Side-chain preferences of a nanobody designed against FliT

The starting design is a 123-residue nanobody modelled against a largely helical site on the flagellar protein FliT from Thiomicrorhabdus, which it reaches mainly through CDR3. The direction of every change in binding, like every structure described here, comes from computation and has not been checked by experiment. Residues are numbered sequentially along each chain, not by an antibody scheme.

Target sequence: MDSLEMIKLQLLSHSKNMLNAAQKKDWDRFAALESSWMTLLQHSVSCYGNQLMKIGEELIKDNQKIQACVASQQKKLLKELDKNTKNISSIKSYLK

Starting design: QVQLVESGGGLVQAGGSLRLSCAASGSTSNNDDVGWYRQAPGKERELVAAIKGDGSINYADSVKGRFTISRDNAKNTVYLQMNSLKPEDTAVYYCNFKILEIIDGNLRPVDYWGKGTPVTVSS

Folding the sequences together gives this model.
Amino acid sequence: MDSLEMIKLQLLSHSKNMLNAAQKKDWDRFAALESSWMTLLQHSVSCYGNQLMKIGEELIKDNQKIQACVASQQKKLLKELDKNTKNISSIKSYLK
Amino acid sequence: QVQLVESGGGLVQAGGSLRLSCAASGSTSNNDDVGWYRQAPGKERELVAAIKGDGSINYADSVKGRFTISRDNAKNTVYLQMNSLKPEDTAVYYCNFKILEIIDGNLRPVDYWGKGTPVTVSS
């Protein structure tokens, strides 16, 4: 069983790695890290429960920054989709 | 989700005793904070006794030495033994579980409350 301090370090380290991947737009690495995040959270809560309250507050700050990075990427992808939709419409009109 | 059912309240003479029970159903753990609060008419809800997730126990100064909180993890039940009751202990008593849950990938505390059990202490 991991100690409370070990679990706090694992949570903080994983959170910082996810933020770093998002900031560098390394979405493959971000996805890999995100896939194991829930398992790490579930394990941590099962072991120490409410003793993680303070660290949970710290993790929210990283998550807010992560969400900003993800929202920016989503906005970029939506603009590219709009552009491609307009291109398809132009091609259809030309081929008439 | 967690449901809490309090029992054991009622009318008792000053100096008497009551034992309140709070049966929890749903996803709870021994690491949850559990406690009893009370609210007298026209007053704010106040902490009476709590067992923290690390096992430490806190009492309000007004009940120290008279009330004892305990839990039976096998029955998922929290108790409040109330001895040497006074008229000022008259209130509705509420059971509380504070559970740290994973919501949208974050650790967030969630409070669960029972509906309350009234206690009246006559002089």

In CDR3, Ile102 lies against the target's Met38, Leu41, Gln42 and Val45, and Leu107 against its Leu41, Val45, Leu52 and Gly56. The binder's Lys98, Leu100 and Pro109 gather around target Met53. Target Asn50 forms hydrogen bonds with the backbone of Lys98 and Leu100 and with Asp33 of CDR1, while the binder's Asn31 rests on target Tyr48 and Gly49.

Changing Ile99 to Ala in CDR3 lowers predicted affinity. The isoleucine only grazes target Asn50, and the alanine variant cannot be placed reliably on the target. So small a contact does not explain the loss, but Ile99 may support the neighbouring Lys98 and Leu100.

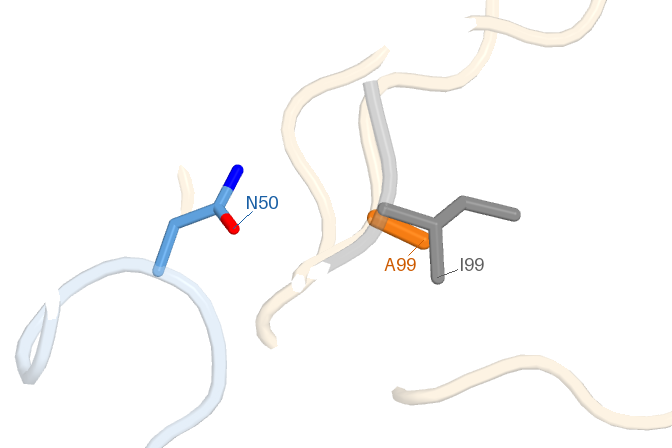
Ile99 to Ala near target Asn50, with the old side chain in gray, the new one in orange and target residues in blue. Only one of the repeated predictions is pictured each time, with dashes for its possible hydrogen bonds; the discussion ignores those that don't recur across predictions.

With Leu107 changed to Thr, the nanobody is expected to be a weaker binder. Leucine covers the nonpolar patch around target Leu41, Val45 and Leu52, whereas the variant's position is uncertain. Threonine is probably too short and polar for this surface.

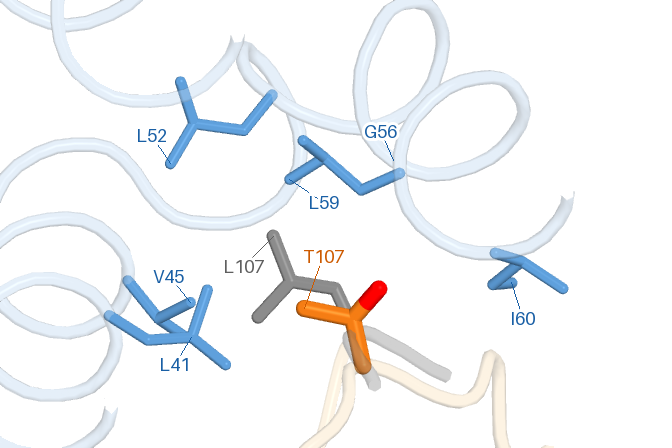
Leu107 to Thr, with target Leu41, Val45, Leu52, Gly56, Leu59 and Ile60.

Asn31 to Trp, in CDR1, is expected to hurt. Asparagine sits against target Tyr48 and Gly49, and no dependable arrangement emerges with tryptophan. The large ring may be hard to accommodate so near the target's backbone.

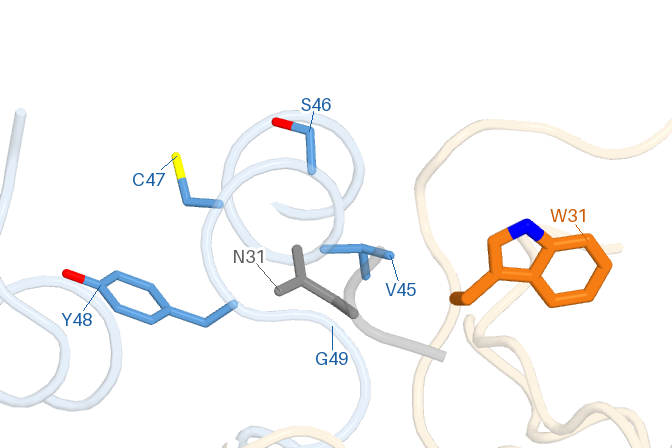
Asn31 to Trp, laid onto the earlier design's pose, with target residues Val45 to Gly49.

Predicted affinity also falls when Asn106 in CDR3 becomes Arg. Asparagine touches target Ile60 and Asn63. A long, charged side chain may suit that spot less well, though the variant's placement is too uncertain to tell.

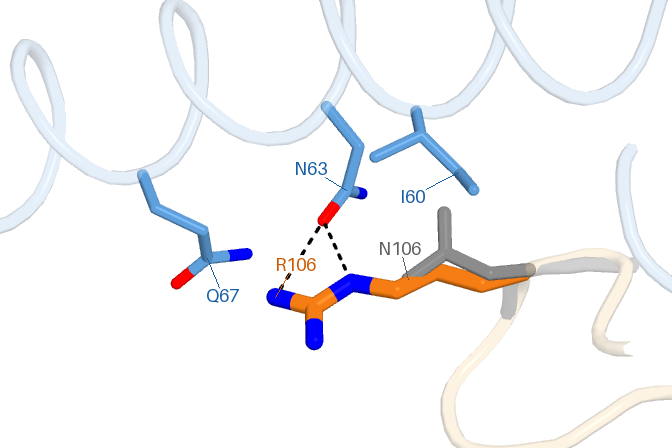
Asn106 to Arg, with target Ile60, Asn63 and Gln67.

Changing Gly53 to Tyr in CDR2 improves the modelled interface. Glycine has no lasting contact with the target, while tyrosine lies against its Asn50 and Gln51. The ring plausibly adds buried surface by covering these amide-bearing residues. This variant becomes the best design so far.

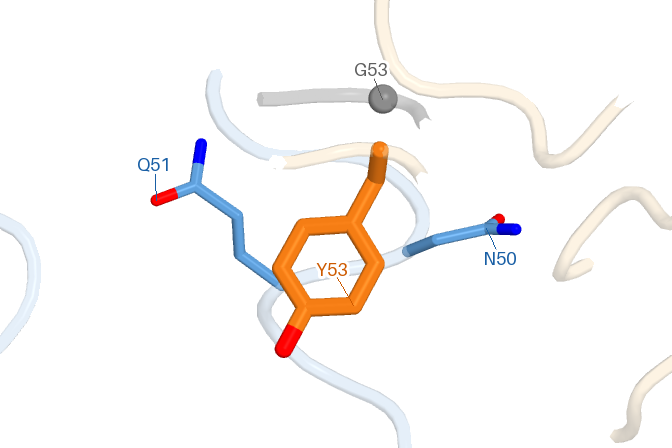
Gly53 to Tyr, with target Asn50 and Gln51.

On that background, Gly105 to Lys in CDR3 raises predicted affinity. The backbone hydrogen bond to target Trp37 persists, and lysine adds a salt bridge with target Glu34 and a contact with Met38, as suits a hydrocarbon chain with a positive tip. Elsewhere, the binder's Leu107 reaches target Leu59, and Asn31 stops resting against target Tyr48. Lys105 is carried forward with Tyr53.

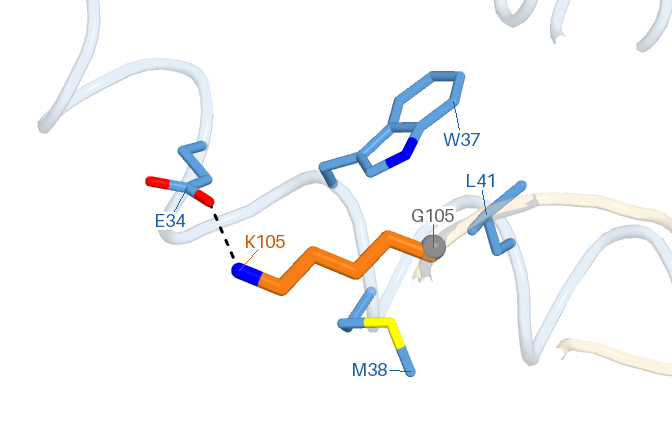
Gly105 to Lys, with target Glu34, Trp37, Met38 and Leu41.

Leu107 to Asp is expected to give a much weaker binder. Leucine here contacts target Leu41, Val45, Leu52 and Leu59, and the aspartate variant has no reliable placement. Burying a charge among such residues is costly, so this result, like that for threonine, suggests a need for a hydrophobic side chain.

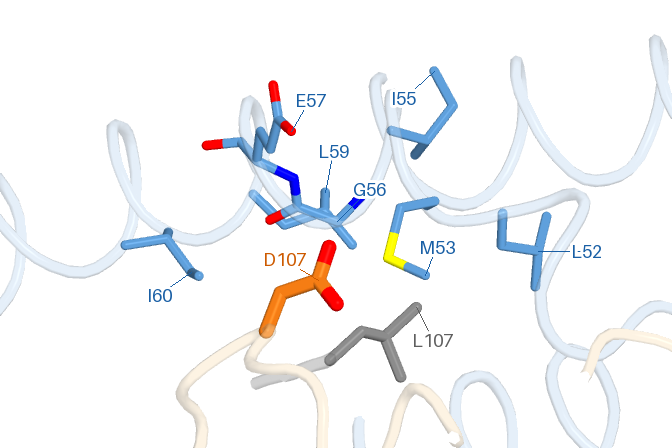
Leu107 to Asp, laid onto the earlier design's pose, with target Leu52, Met53, Gly56, Leu59 and Ile60 among the residues drawn.

The modelled interface deteriorates when Asn31 becomes Ser. In the best design so far, asparagine forms a hydrogen bond with the backbone of target Tyr48. Serine merely brushes Tyr48, Gly49 and Asn50, and seems too short to make that bond.

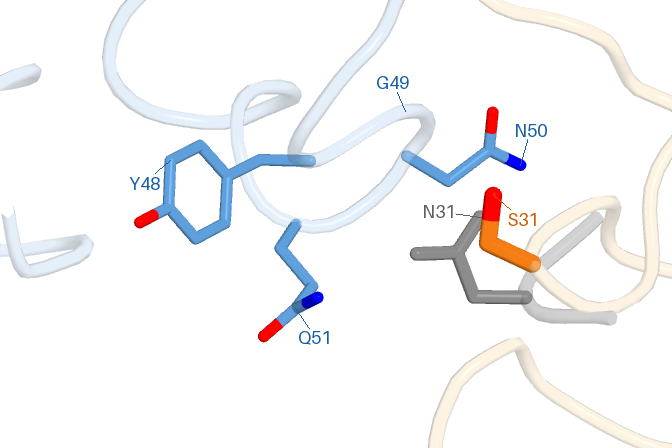
Asn31 to Ser, with target Tyr48, Gly49, Asn50 and Gln51.

Returning Tyr53 to Gly makes predicted affinity fall sharply. The ring's contact with target Asn50 and Gln51 shrinks to a faint touch on Gln51, and the binder's Ile102 loses target Val45. Asn31 gains contacts with target Cys47, Tyr48 and Gly49, but these do not compensate. The tyrosine thus appears to remain important with Lys105 present.

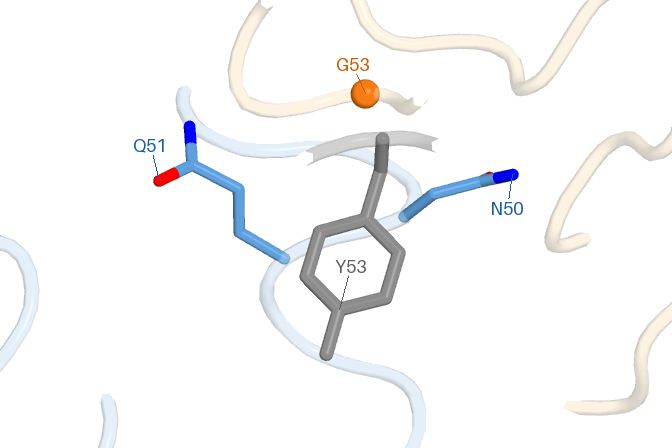
Tyr53 to Gly, with target Asn50 and Gln51.

Arg108 to Glu, in CDR3, is expected to hurt binding. Arginine lies against target Ile60, which glutamate scarcely reaches, and the loss comes despite new contacts from Asn31 to target Tyr48, Gly49 and Gln51. Either the shorter chain or the reversed charge could be responsible.

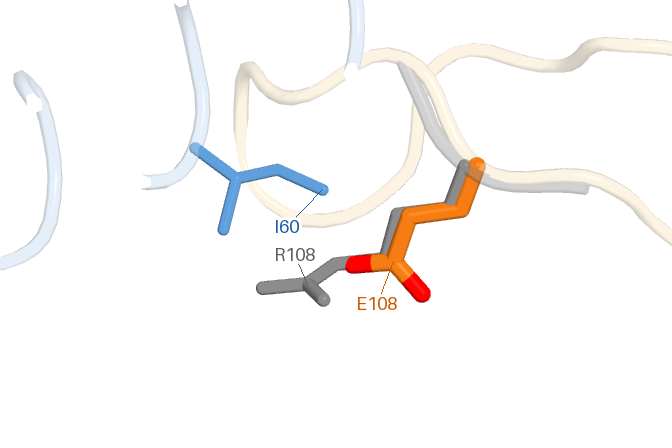
Arg108 to Glu, with target Ile60.

Changing Ile99 to Leu yields what is expected to be a weaker binder. Both isomers just graze target Asn50, but the neighbouring Leu100 loses target Gly49, while Asn31 gains contacts with target Tyr48, Gly49 and Gln51. The effect looks indirect, perhaps because isoleucine's branching near the backbone helps to shape CDR3.

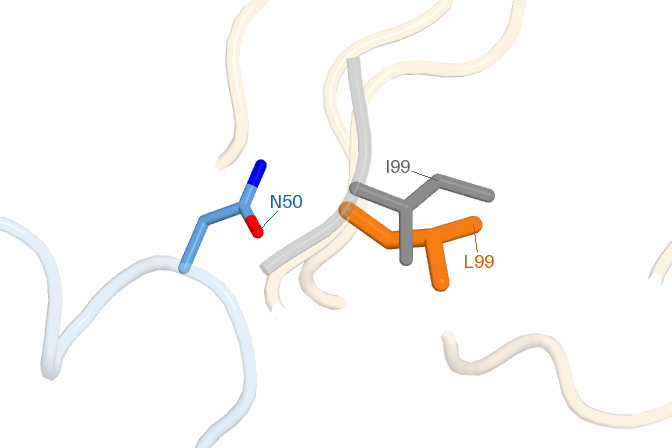
Ile99 to Leu, with target Asn50.

With Asn31 changed to Tyr, predicted affinity falls. Tyrosine lies against target Tyr48, Gly49 and Gln51 and makes a main-chain hydrogen bond with Asn50, but the side-chain bond to the Tyr48 backbone is gone. Together with tryptophan and serine, this suggests that asparagine's length and amide group matter more than contact area.

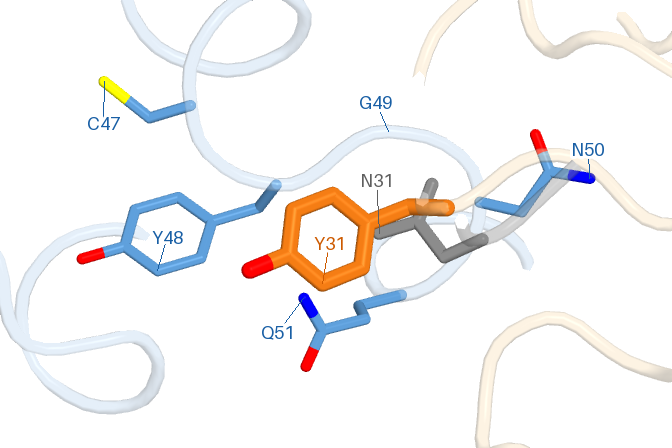
Asn31 to Tyr, with target residues Cys47 to Gln51.

Pro109 to Ile, in CDR3, is expected to help. Proline touches only target Met53, whereas isoleucine also reaches Glu57 and Ile60, plausibly extending the nonpolar contact along that helix. The binder's Leu107 gains target Ile60, and Asn31 adds a hydrogen bond to the Asn50 backbone. The predicted gain comes even though Leu100 stops lying against target Gly49 and Asn50, and Lys105 loses its salt bridge with Glu34. Ile109 joins Tyr53 and Lys105 in the best design so far.

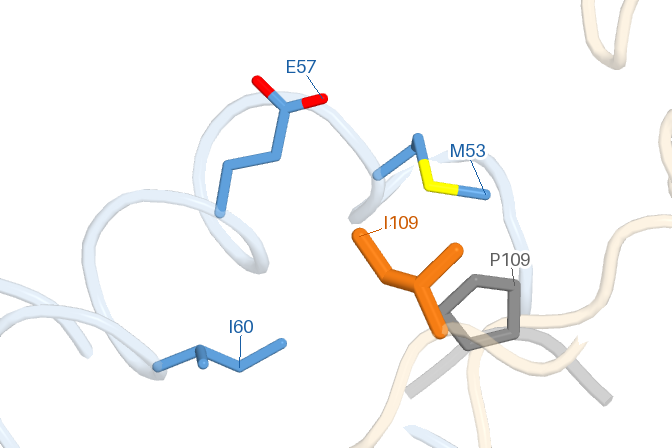
Pro109 to Ile, with target Met53, Glu57 and Ile60.

When Tyr53 becomes Ile, the modelled interface deteriorates markedly. Isoleucine keeps the contact with target Asn50 but not with Gln51. The hydrogen bonds from Asn31 to the target's backbone and from Asp33 to Asn50 also disappear. Hydrophobic bulk alone seems insufficient, and tyrosine's flat, longer side chain may steady this polar region.

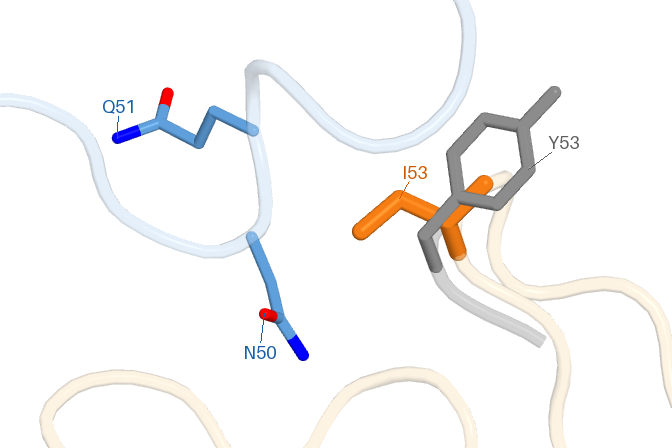
Tyr53 to Ile, with the old binder laid onto the new pose, beside target Asn50 and Gln51.

Ile99 to Asn lowers predicted affinity. Isoleucine's marginal touch on target Asn50 gives way to equally faint ones on Asn50 and Met53, and Leu100 gains target Gly56. Asn31 trades its bonds to the backbone of target Tyr48 and Asn50 for one from its own backbone to Asn50, again suggesting an indirect effect.

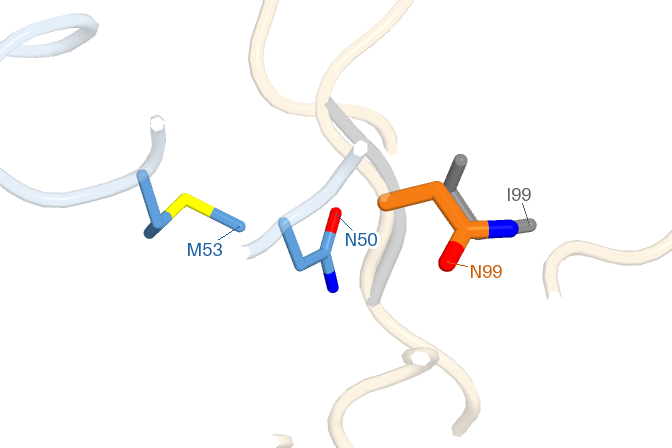
Ile99 to Asn, with target Asn50 and Met53.

Changing Ile99 to Phe is expected to hurt severely. Like isoleucine, the ring hardly meets the target, skimming Asn50 and Met53. Although Leu100 gains target Gly56, Asn31 loses its bonds to the target's backbone and Asp33 its bond to Asn50. Since smaller, isomeric, polar and larger replacements all fare worse, isoleucine's particular shape may help to align CDR3 with CDR1.

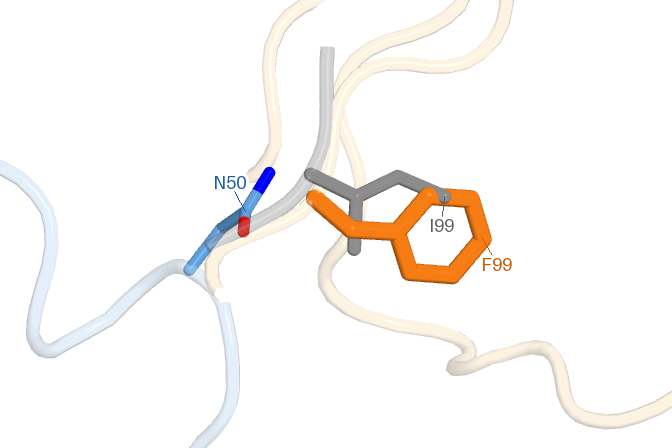
Ile99 to Phe, with target Asn50.

Asp33 to Thr, in CDR1, brings a large fall in predicted affinity. Aspartate's hydrogen bond with target Asn50 dwindles to a glancing contact. Asn31 loses its bonds to the target's backbone and binds Asn50 through its own backbone instead, while the binder's Tyr53 shifts from target Gln51 to target Met53. The carboxylate, a good acceptor for an amide, probably helps to organise this whole cluster.

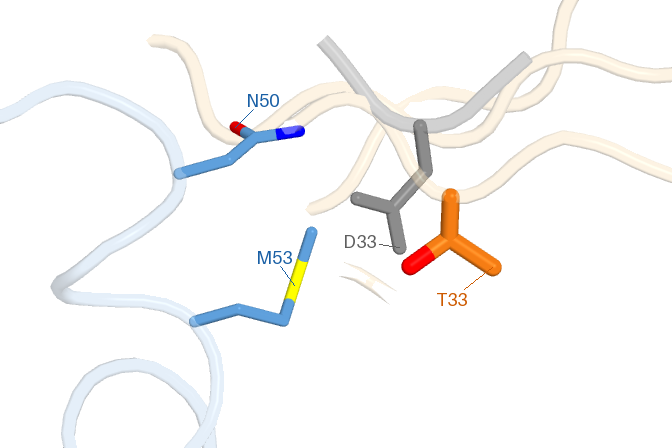
Asp33 to Thr, with target Asn50 and Met53.

The best design overall combines Gly53 to Tyr, Gly105 to Lys and Pro109 to Ile. It is expected to be a much stronger binder than the starting design, and its interface is modelled with confidence.

Final design: QVQLVESGGGLVQAGGSLRLSCAASGSTSNNDDVGWYRQAPGKERELVAAIKYDGSINYADSVKGRFTISRDNAKNTVYLQMNSLKPEDTAVYYCNFKILEIIDKNLRIVDYWGKGTPVTVSS

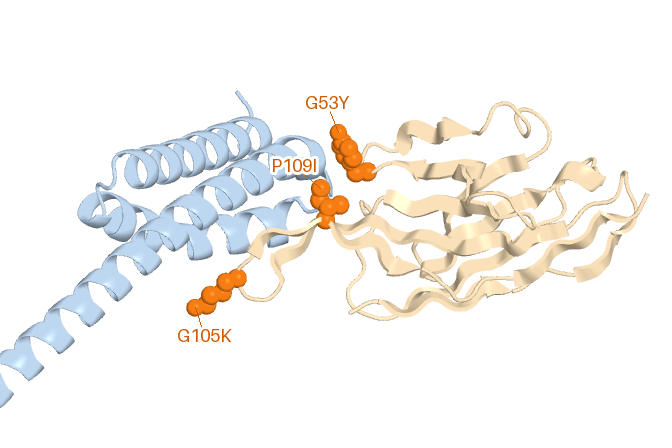
The whole final complex, with the target in pale blue, the binder in pale orange and the side chains that differ from the start as orange spheres.

Against this target, the predictions favor a binder that pairs precise polar contacts around target Asn50 with broad hydrophobic cover of the adjoining helices. On the polar side, they favor the amide of Asn31 for the target's backbone, the carboxylate of Asp33 for Asn50, and the ring of Tyr53 over Asn50 and Gln51. The backbone of Lys98 and Leu100 also binds Asn50, and Ile99 between them is best kept despite its minimal contact. On the hydrophobic side, they favor Leu107 against target Leu41, Leu59 and Ile60, and Ile109 against target Met53, Glu57 and Ile60. Leu100 and Ile102 complete this surface, although neither was varied. Lysine is preferred to glycine at binder position 105, but its salt bridge does not persist in the final model. The changes to avoid in the binder are polar or charged residues at 107, serine or large rings at 31, threonine at 33, glycine or isoleucine at 53, arginine at 106, glutamate at 108, and any of the replacements tried at 99.